Client: Which surface does the binder cover? The target is an acyl-CoA thioesterase from Halobacteria: MDHPDLHYESAVEVRYSDLDTFGHVNNAVYATLCEEARVDYFRDVFDLGVHDISFVVARMELDYRKAIPDVGDVTIAVGITGFGRTSFTMGYELRYGDDVVATAETVQVAVDEAGEPIEVPTEWRDQVAAARTRADDA
The starting binder is a nanobody: QVQLQESGGGLVQAGGSLRLSCVASGRTISDFLMVWFRQAPGKERKFVAAIFEKLTFYAESVKGRFTISRDNAKNTVHLQMNSLKPEDTAVYYCHSDDYREMENYWGKGTQVTVSS

A model of the two together, with the target as the first chain:
Amino acid sequence: MDHPDLHYESAVEVRYSDLDTFGHVNNAVYATLCEEARVDYFRDVFDLGVHDISFVVARMELDYRKAIPDVGDVTIAVGITGFGRTSFTMGYELRYGDDVVATAETVQVAVDEAGEPIEVPTEWRDQVAAARTRADDA
Amino acid sequence: QVQLQESGGGLVQAGGSLRLSCVASGRTISDFLMVWFRQAPGKERKFVAAIFEKLTFYAESVKGRFTISRDNAKNTVHLQMNSLKPEDTAVYYCHSDDYREMENYWGKGTQVTVSS
């Protein structure tokens, strides 16, 4: 699946403890996989660690397409899909093998240490554009 | 495409109350992050309060005195301002982040003046 905004890929391992009593990955784990991919994105695209980023996730939409039937890697295509002044959106496509198992979208509000909304750093727009260019050339 | 119009400003004595309204037209605001900013004379525009769904944010200087709320049926955001102080004197601006269209919009502002 080619989605130009989802230019970054992360692989996150599903482990035995993530399986429910039916042998499938628990639905709540899908959100955790998206979070791990988001952390990887911020590290690699913005050179920001988990302690350098301050935001509140204001909404998450998650569409389950297929059960993940076993342990192993889930590949997550992820990227920033839009910028407001104090908010930004990210999209996610989760794959297990060749199958799209879920898609998701999150809305984040950038906040300072006191929890007050702040402007999204203006340099992020250029950094995302540069990262998209590198992905296209690869 | 989205127009924001503030109302409800005016002159009020310290300790009094005002209720600001921001009516949006052009698109439904139910999914937008809606924000109030204010700008005192000669000062930078500063954050006051924001709302997204039921999630609310407040500047420390207004916590406990101001309440932001949303009326989706009227496509309107309100700012209830209680226990007003002269320091609250400013032009208050309504702002929306339309993260779906990657746009943001500003209203024209409404003057709030708090006399001592």
């Amino acid at each position: 699946m080619d989605h130009p905004d989802l230019h970054y890929e992360s692989a996150v391992e599903v482990r035995y403890s993530d399986l429910d009593t039916f042998g499938h990955v628990n639905n709540a784990v899908y959100a955790t996989l998206c979070e791990e991919a988001r952390v990887d994105y911020f590290r690699d695209v913005f050179d920001l660690g988990v302690h350098d980023i301050s935001f509140v996730v204001a909404r998450m939409e998650l569409d389950y397409r297929k059960a993940i039937p076993d342990v192993g890697d889930v590949t997550i295509a992820v990227g920033i899909t839009g910028f407001g002044r104090t908010s930004f959106t990210m999209g996610y496509e989760l794959r297990y093998g060749d199958d799209v198992v879920a898609t998701a979208e999150t809305v984040q509000v950038a906040v300072d240490e006191a929890g007050e909304p702040i402007e999204v750093p203006t340099e992020w727009r250029d950094q995302v554009a540069a990262a998209r260019t590198r992905a296209d050339d690869a | 495409q989205v127009q924001l119009q503030e109302s409800g400003g005016g002159l009020v004595q310290a300790g009094g109350s005002l209720r600001l309204s921001c009516v949006a037209s052009g698109r439904t605001i139910s999914d937008f992050l809606m924000v109030w900013f204010r700008q005192a004379p000669g000062k930078e525009r500063k954050f006051v309060a924001a709302i997204f769904e039921k999630l609310t944010f407040y500047a420390e200087s207004v916590k406990g005195r101001f309440t932001i709320s949303r009326d989706n049926a009227k496509n309107t955001v309100h700012l209830q301002m209680n226990s007003l102080k002269p320091e609250d004197t400013a032009v208050y601006y309504c702002h929306s982040d339309d993260y779906r269209e990657m746009e943001n919009y500003w209203g024209k502002g409404t003057q709030v003046t708090v006399s001592s």

Consultant: The site spans several strands, their adjoining loops and a bit of helix. All structures and binding effects here come from computed models, not measurements. Numbering is sequential along each chain, with no antibody scheme.

Client: The starting design has no reliable placement, so its contacts are unknown. Say what F52M in CDR2 with D97T in CDR3 does to the interaction.

Consultant: It loosens the predicted interaction. There is still no dependable pose to explain why, and neither mutation stays.

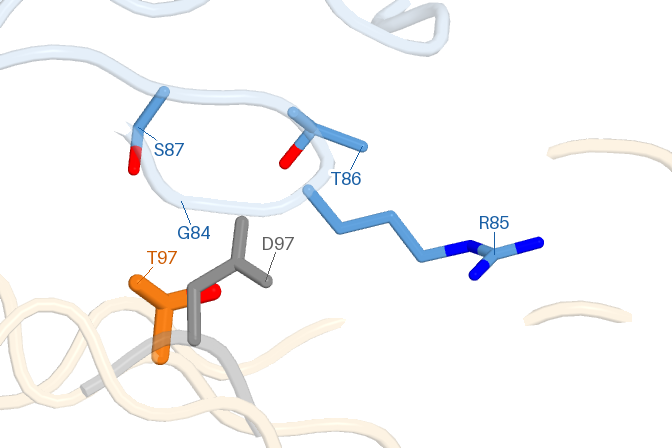
Binder D97T near target G84, R85, T86 and S87, with the old side chain gray, the new one orange and target residues blue. Dashes in these pictures mark polar contacts in a single prediction; a bond that most other predictions lack is treated as absent in the text.

Client: If F52L alone were made, would the nanobody lose grip?

Consultant: No, its predicted grip tightens greatly. A clear pose emerges, with L52 against target A58. Leucine may fit where an aromatic ring is too bulky. This becomes the working design.

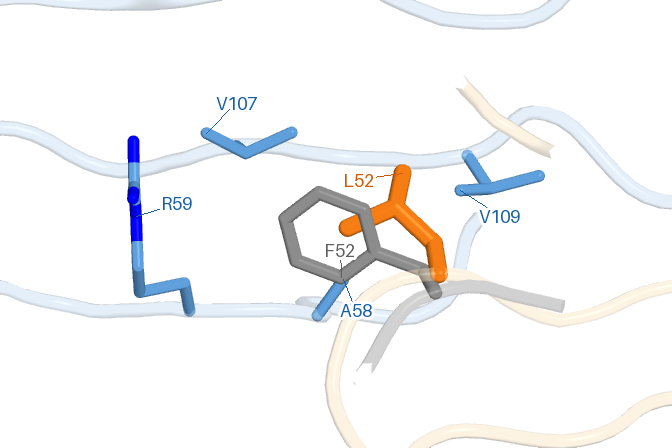
F52L beside target A58, R59, V107 and V109.

Client: Binder D31 in CDR1 has no lasting contact, while Y99 in CDR3 rests on target V107 and makes a backbone hydrogen bond with S87. Is D31E with Y99F likely to strengthen binding?

Consultant: No, the pair is predicted to weaken it greatly and is dropped. The pose becomes uncertain, and neither mutation can be singled out.

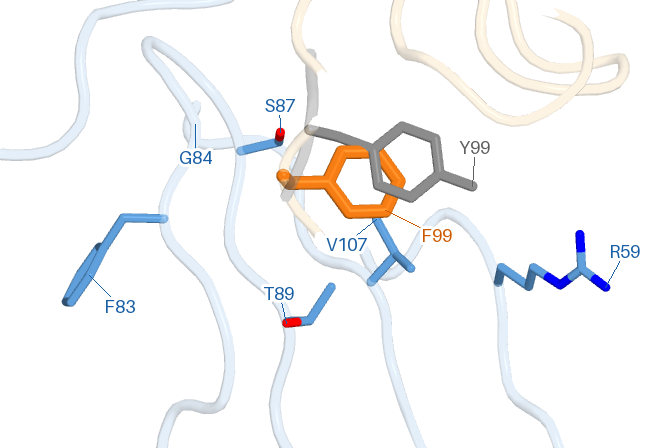
Y99F among target R59, F83, G84, S87, T89 and V107.

Client: Say we pair Y99F with E53D, in CDR2, where E53 forms a salt bridge with target R59. Gain, loss or no real change?

Consultant: A predicted gain, and both join the working design. D53 keeps the bridge. F99 keeps its predecessor's contacts and adds packing on target R59 and T89, while binder S30 gains a backbone hydrogen bond with R59. The shorter acid and less polar ring may fit better around that arginine, though neither earns credit alone. Suspicion for the previous loss now falls on D31E.

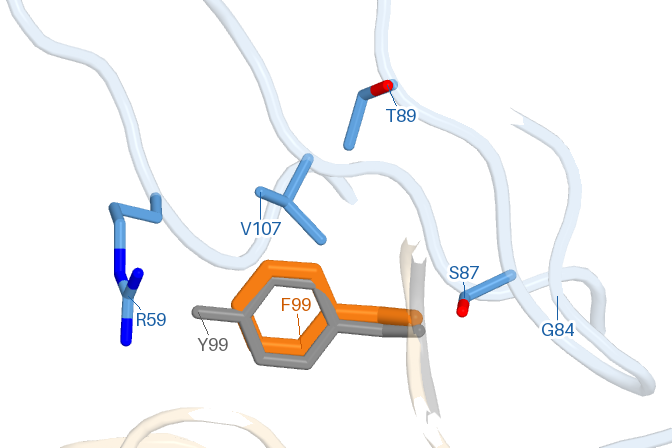
Y99F with target R59, G84, S87, T89 and V107.

Client: Binder M102 in CDR3 lies against target G84, R85 and R125, and bonds backbone to backbone with F83. Does M102D hold on more tightly?

Consultant: Seemingly not; the modelled grip is similar, so M102 stays. D102 keeps the backbone bond, touches F83 and forms a salt bridge with R125, but binder D97 loses its bridge to R85. These may cancel.

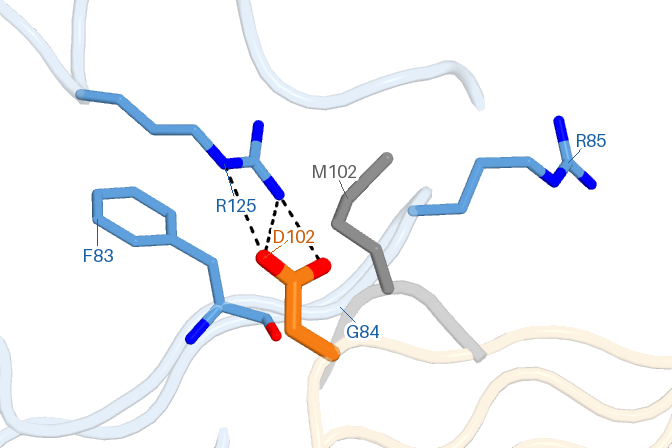
M102D near target F83, G84, R85 and R125.

Client: Binder L55 in CDR2 touches target V56 and A58. What does L55V do?

Consultant: It tightens the predicted interaction and enters the working design. V55 touches only A58, so added contact is not the explanation. A compact, branched side chain may sit more easily against this strand.

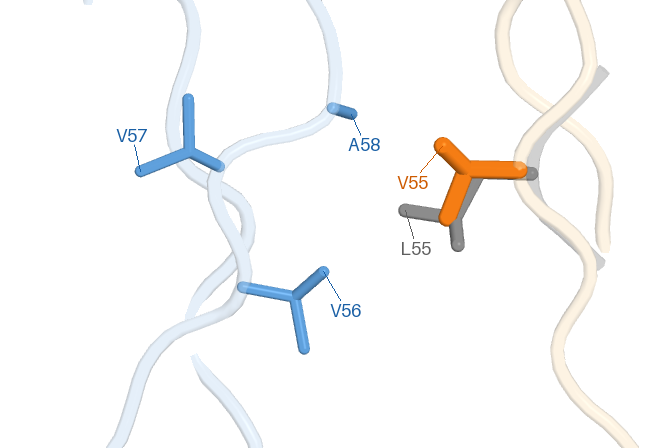
L55V beside target V56, V57 and A58.

Client: With V55 present, M102 lies against target G84 and R85. Would M102D now lose grip?

Consultant: No, the predicted grip stays about the same, and the working design is unchanged. D102 again reaches F83 and R125, while D97 exchanges its R85 salt bridge for hydrogen bonds to the target backbone, apparently an even trade.

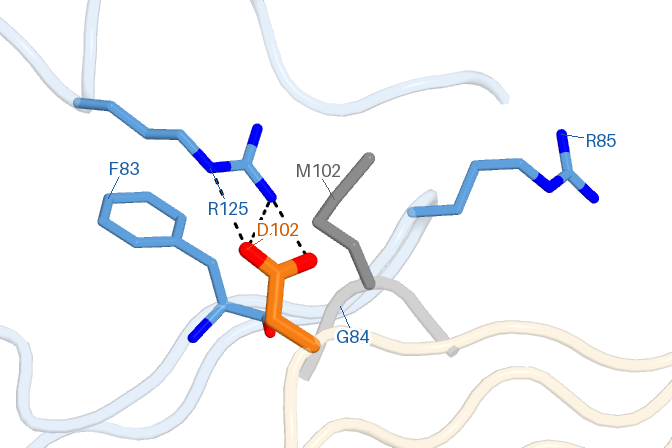
M102D in the V55 design, near target F83, G84, R85 and R125.

Client: Binder A50 in CDR2 just grazes target P117. Is A50L likely to strengthen binding?

Consultant: No, it is expected to weaken it sharply, so A50 stays. No trustworthy pose remains, perhaps because leucine has too little room there.

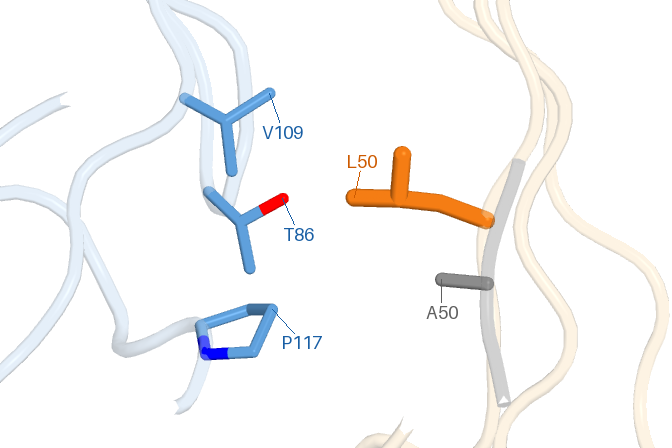
A50L near target T86, V109 and P117.

Client: Binder N104 in CDR3 makes no consistent contact. Say we introduce N104E: gain, loss or neither?

Consultant: A predicted loss, so it is set aside. E104 forms a salt bridge with target R85, but D97 loses its own, and binder L33 and F99 slip off P117 and R59 respectively. The added acid may compete with D97.

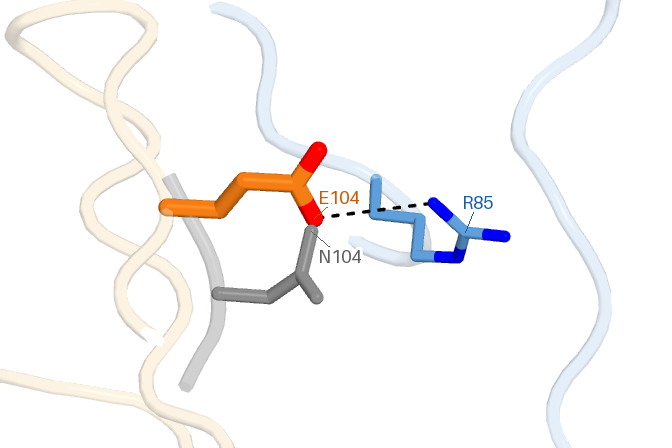
N104E beside target R85.

Client: Binder F99 rests on target R59, T89 and V107, with its backbone bond to S87. Does F99W hold more tightly?

Consultant: Seemingly not; the modelled grip loosens greatly, and F99 stays. W99 keeps T89 and V107 but loses R59 and S87, and takes up a backbone bond with F83 as binder R100 loses one. The larger ring probably pushes the loop out of position.

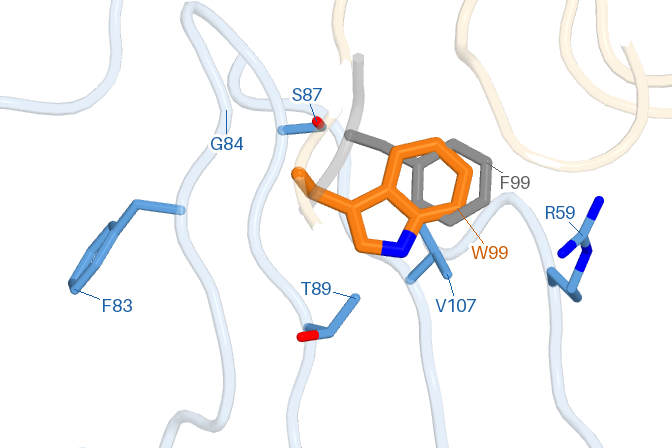
F99W among target R59, F83, G84, S87, T89 and V107.

Client: Binder S30 in CDR1 has that backbone hydrogen bond with target R59. Say what S30T does.

Consultant: Nothing notable; the predicted interaction holds. T30 makes the same bond, which an extra methyl group presumably leaves undisturbed. The working design keeps S30.

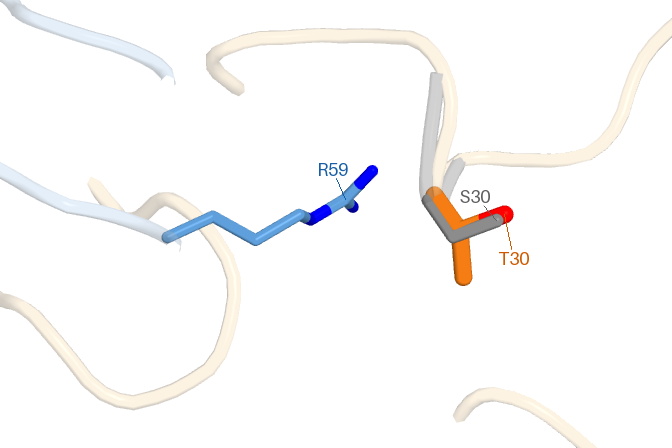
S30T beside target R59.

Client: Back at N104, with its lack of steady contacts, would N104D lose grip?

Consultant: Yes, the predicted grip loosens greatly, so N104 stays. D104 only brushes target R85, and the same contacts vanish as with glutamate. Both acids seem to disturb the interface, and the shorter one supplies no replacement bridge.

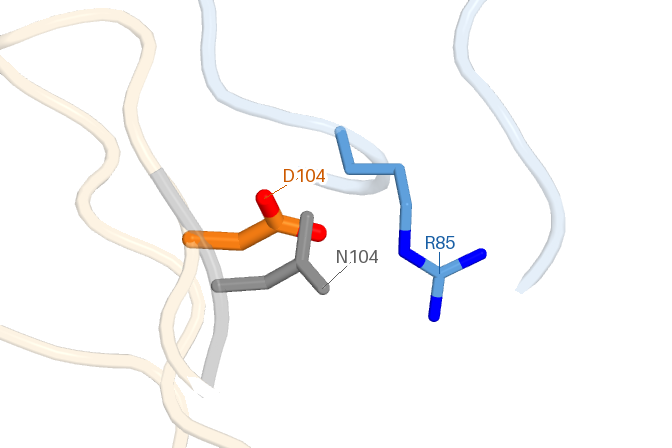
N104D beside target R85.

Client: Binder L33 in CDR1 and F57 in CDR2 both touch target V109 and P117, and F57 also covers V56 and V111. Is L33F with F57M likely to strengthen binding?

Consultant: No, a large weakening is predicted, with no reliable pose, and both are discarded. This nonpolar patch may need matching shapes as well as greasy side chains, though either mutation could be responsible.

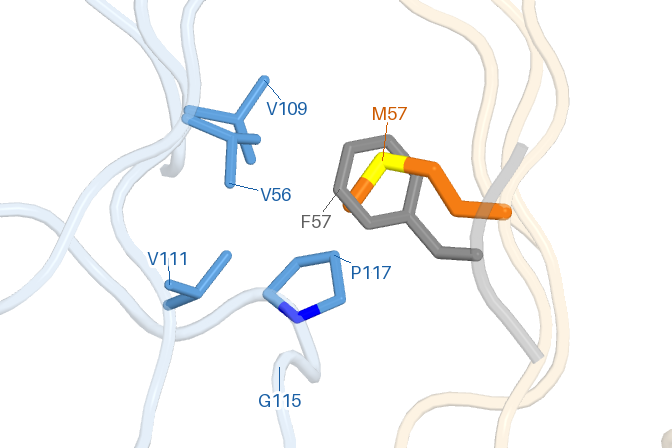
F57M near target V56, V109, V111, G115 and P117.

Client: Binder E101 in CDR3 bonds backbone to backbone with target F83. Would engineering in E101S bring gain, loss or no real change?

Consultant: No real change is predicted, so E101 stays. S101 keeps that bond, although neighbouring R100 loses its own to F83. The glutamate side chain seems dispensable.

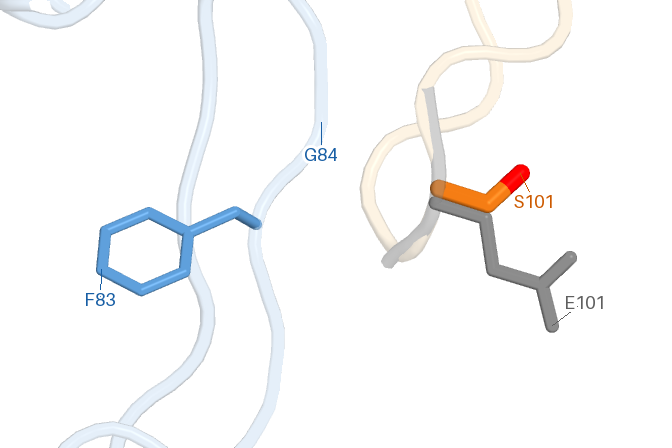
E101S beside target F83 and G84.

Client: Binder D97 lies against target R85, forms a salt bridge with it and hydrogen-bonds to T86. Does D97Q hold more tightly?

Consultant: Seemingly not; the computed grip is far looser and the pose uncertain, so D97 stays. Glutamine is longer and neutral. Since the M102D designs tolerate losing the bridge, aspartate's fit and hydrogen bonding probably matter too.

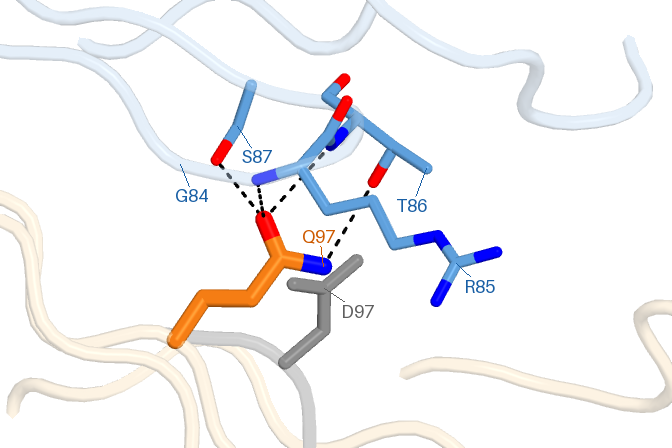
D97Q near target G84, R85, T86 and S87.

Client: Binder D98 skims target G84, R85 and S87, while F99 rests on R59, T89 and V107. What does D98T with F99T do?

Consultant: It greatly loosens the predicted interaction, and neither is kept. T98 only grazes F83 and G84. T99 touches G82, F83, S87, F88 and T89, hydrogen-bonding to T89, but leaves R59 and V107. The S30 bond and D97 bridge also go. Threonine may be a poor substitute for the ring, but D98T could contribute.

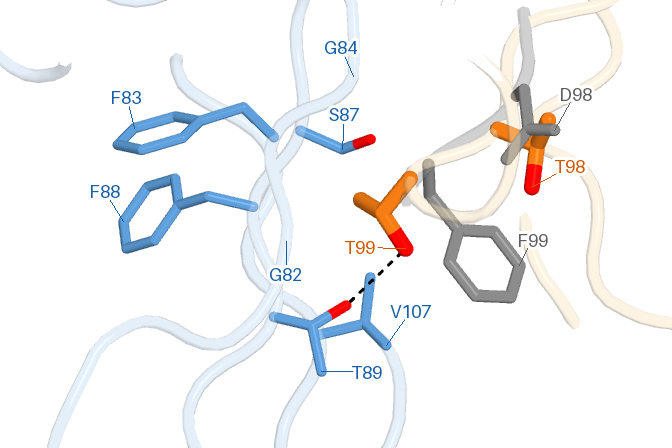
F99T and D98T near target G82, F83, G84, S87, F88, T89 and V107.

Client: Binder R100 forms a salt bridge with target E105, touches T89 and bonds to the F83 backbone, but sits near the like-charged R59. Would R100I lose grip?

Consultant: Yes, the predicted grip loosens, so R100 stays. I100 makes no lasting contact, and F99 loses its bond with S87. Arginine's contacts apparently outweigh any repulsion.

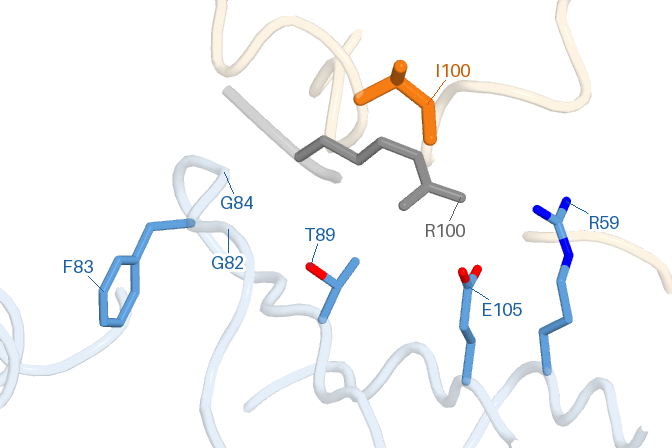
R100I near target R59, G82, F83, G84, T89 and E105.

Client: Which design is best overall?

Consultant: The one carrying F52L, E53D, L55V and Y99F: QVQLQESGGGLVQAGGSLRLSCVASGRTISDFLMVWFRQAPGKERKFVAAILDKVTFYAESVKGRFTISRDNAKNTVHLQMNSLKPEDTAVYYCHSDDFREMENYWGKGTQVTVSS

It is predicted to bind far better than the start, with moderate confidence in the interface.

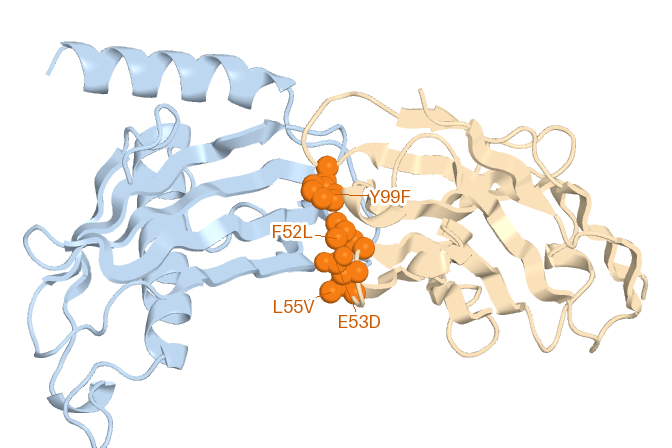
The final complex, with the target pale blue, the binder pale orange and side chains differing from the start as orange spheres.

Client: So what does this target want from a binder?

Consultant: The predictions favor modest aliphatic side chains, L52 and V55, against target A58. Binder L33 and F57 cover the nonpolar patch around target V109 and P117, with framework F47 on E116 and P117. F99 supplies a ring of suitable size over target R59, T89 and V107. Binder D53, D97 and R100 pair with the opposite charges of target R59, R85 and E105 respectively, while CDR3 hydrogen-bonds to the F83 backbone.

Binder positions 30, 101 and 102 tolerate the mutations tried. The predictions argue against leucine at 50, tryptophan at 99, glutamine at 97, isoleucine at 100 and acids at 104, where even a new salt bridge comes with weaker modelled binding.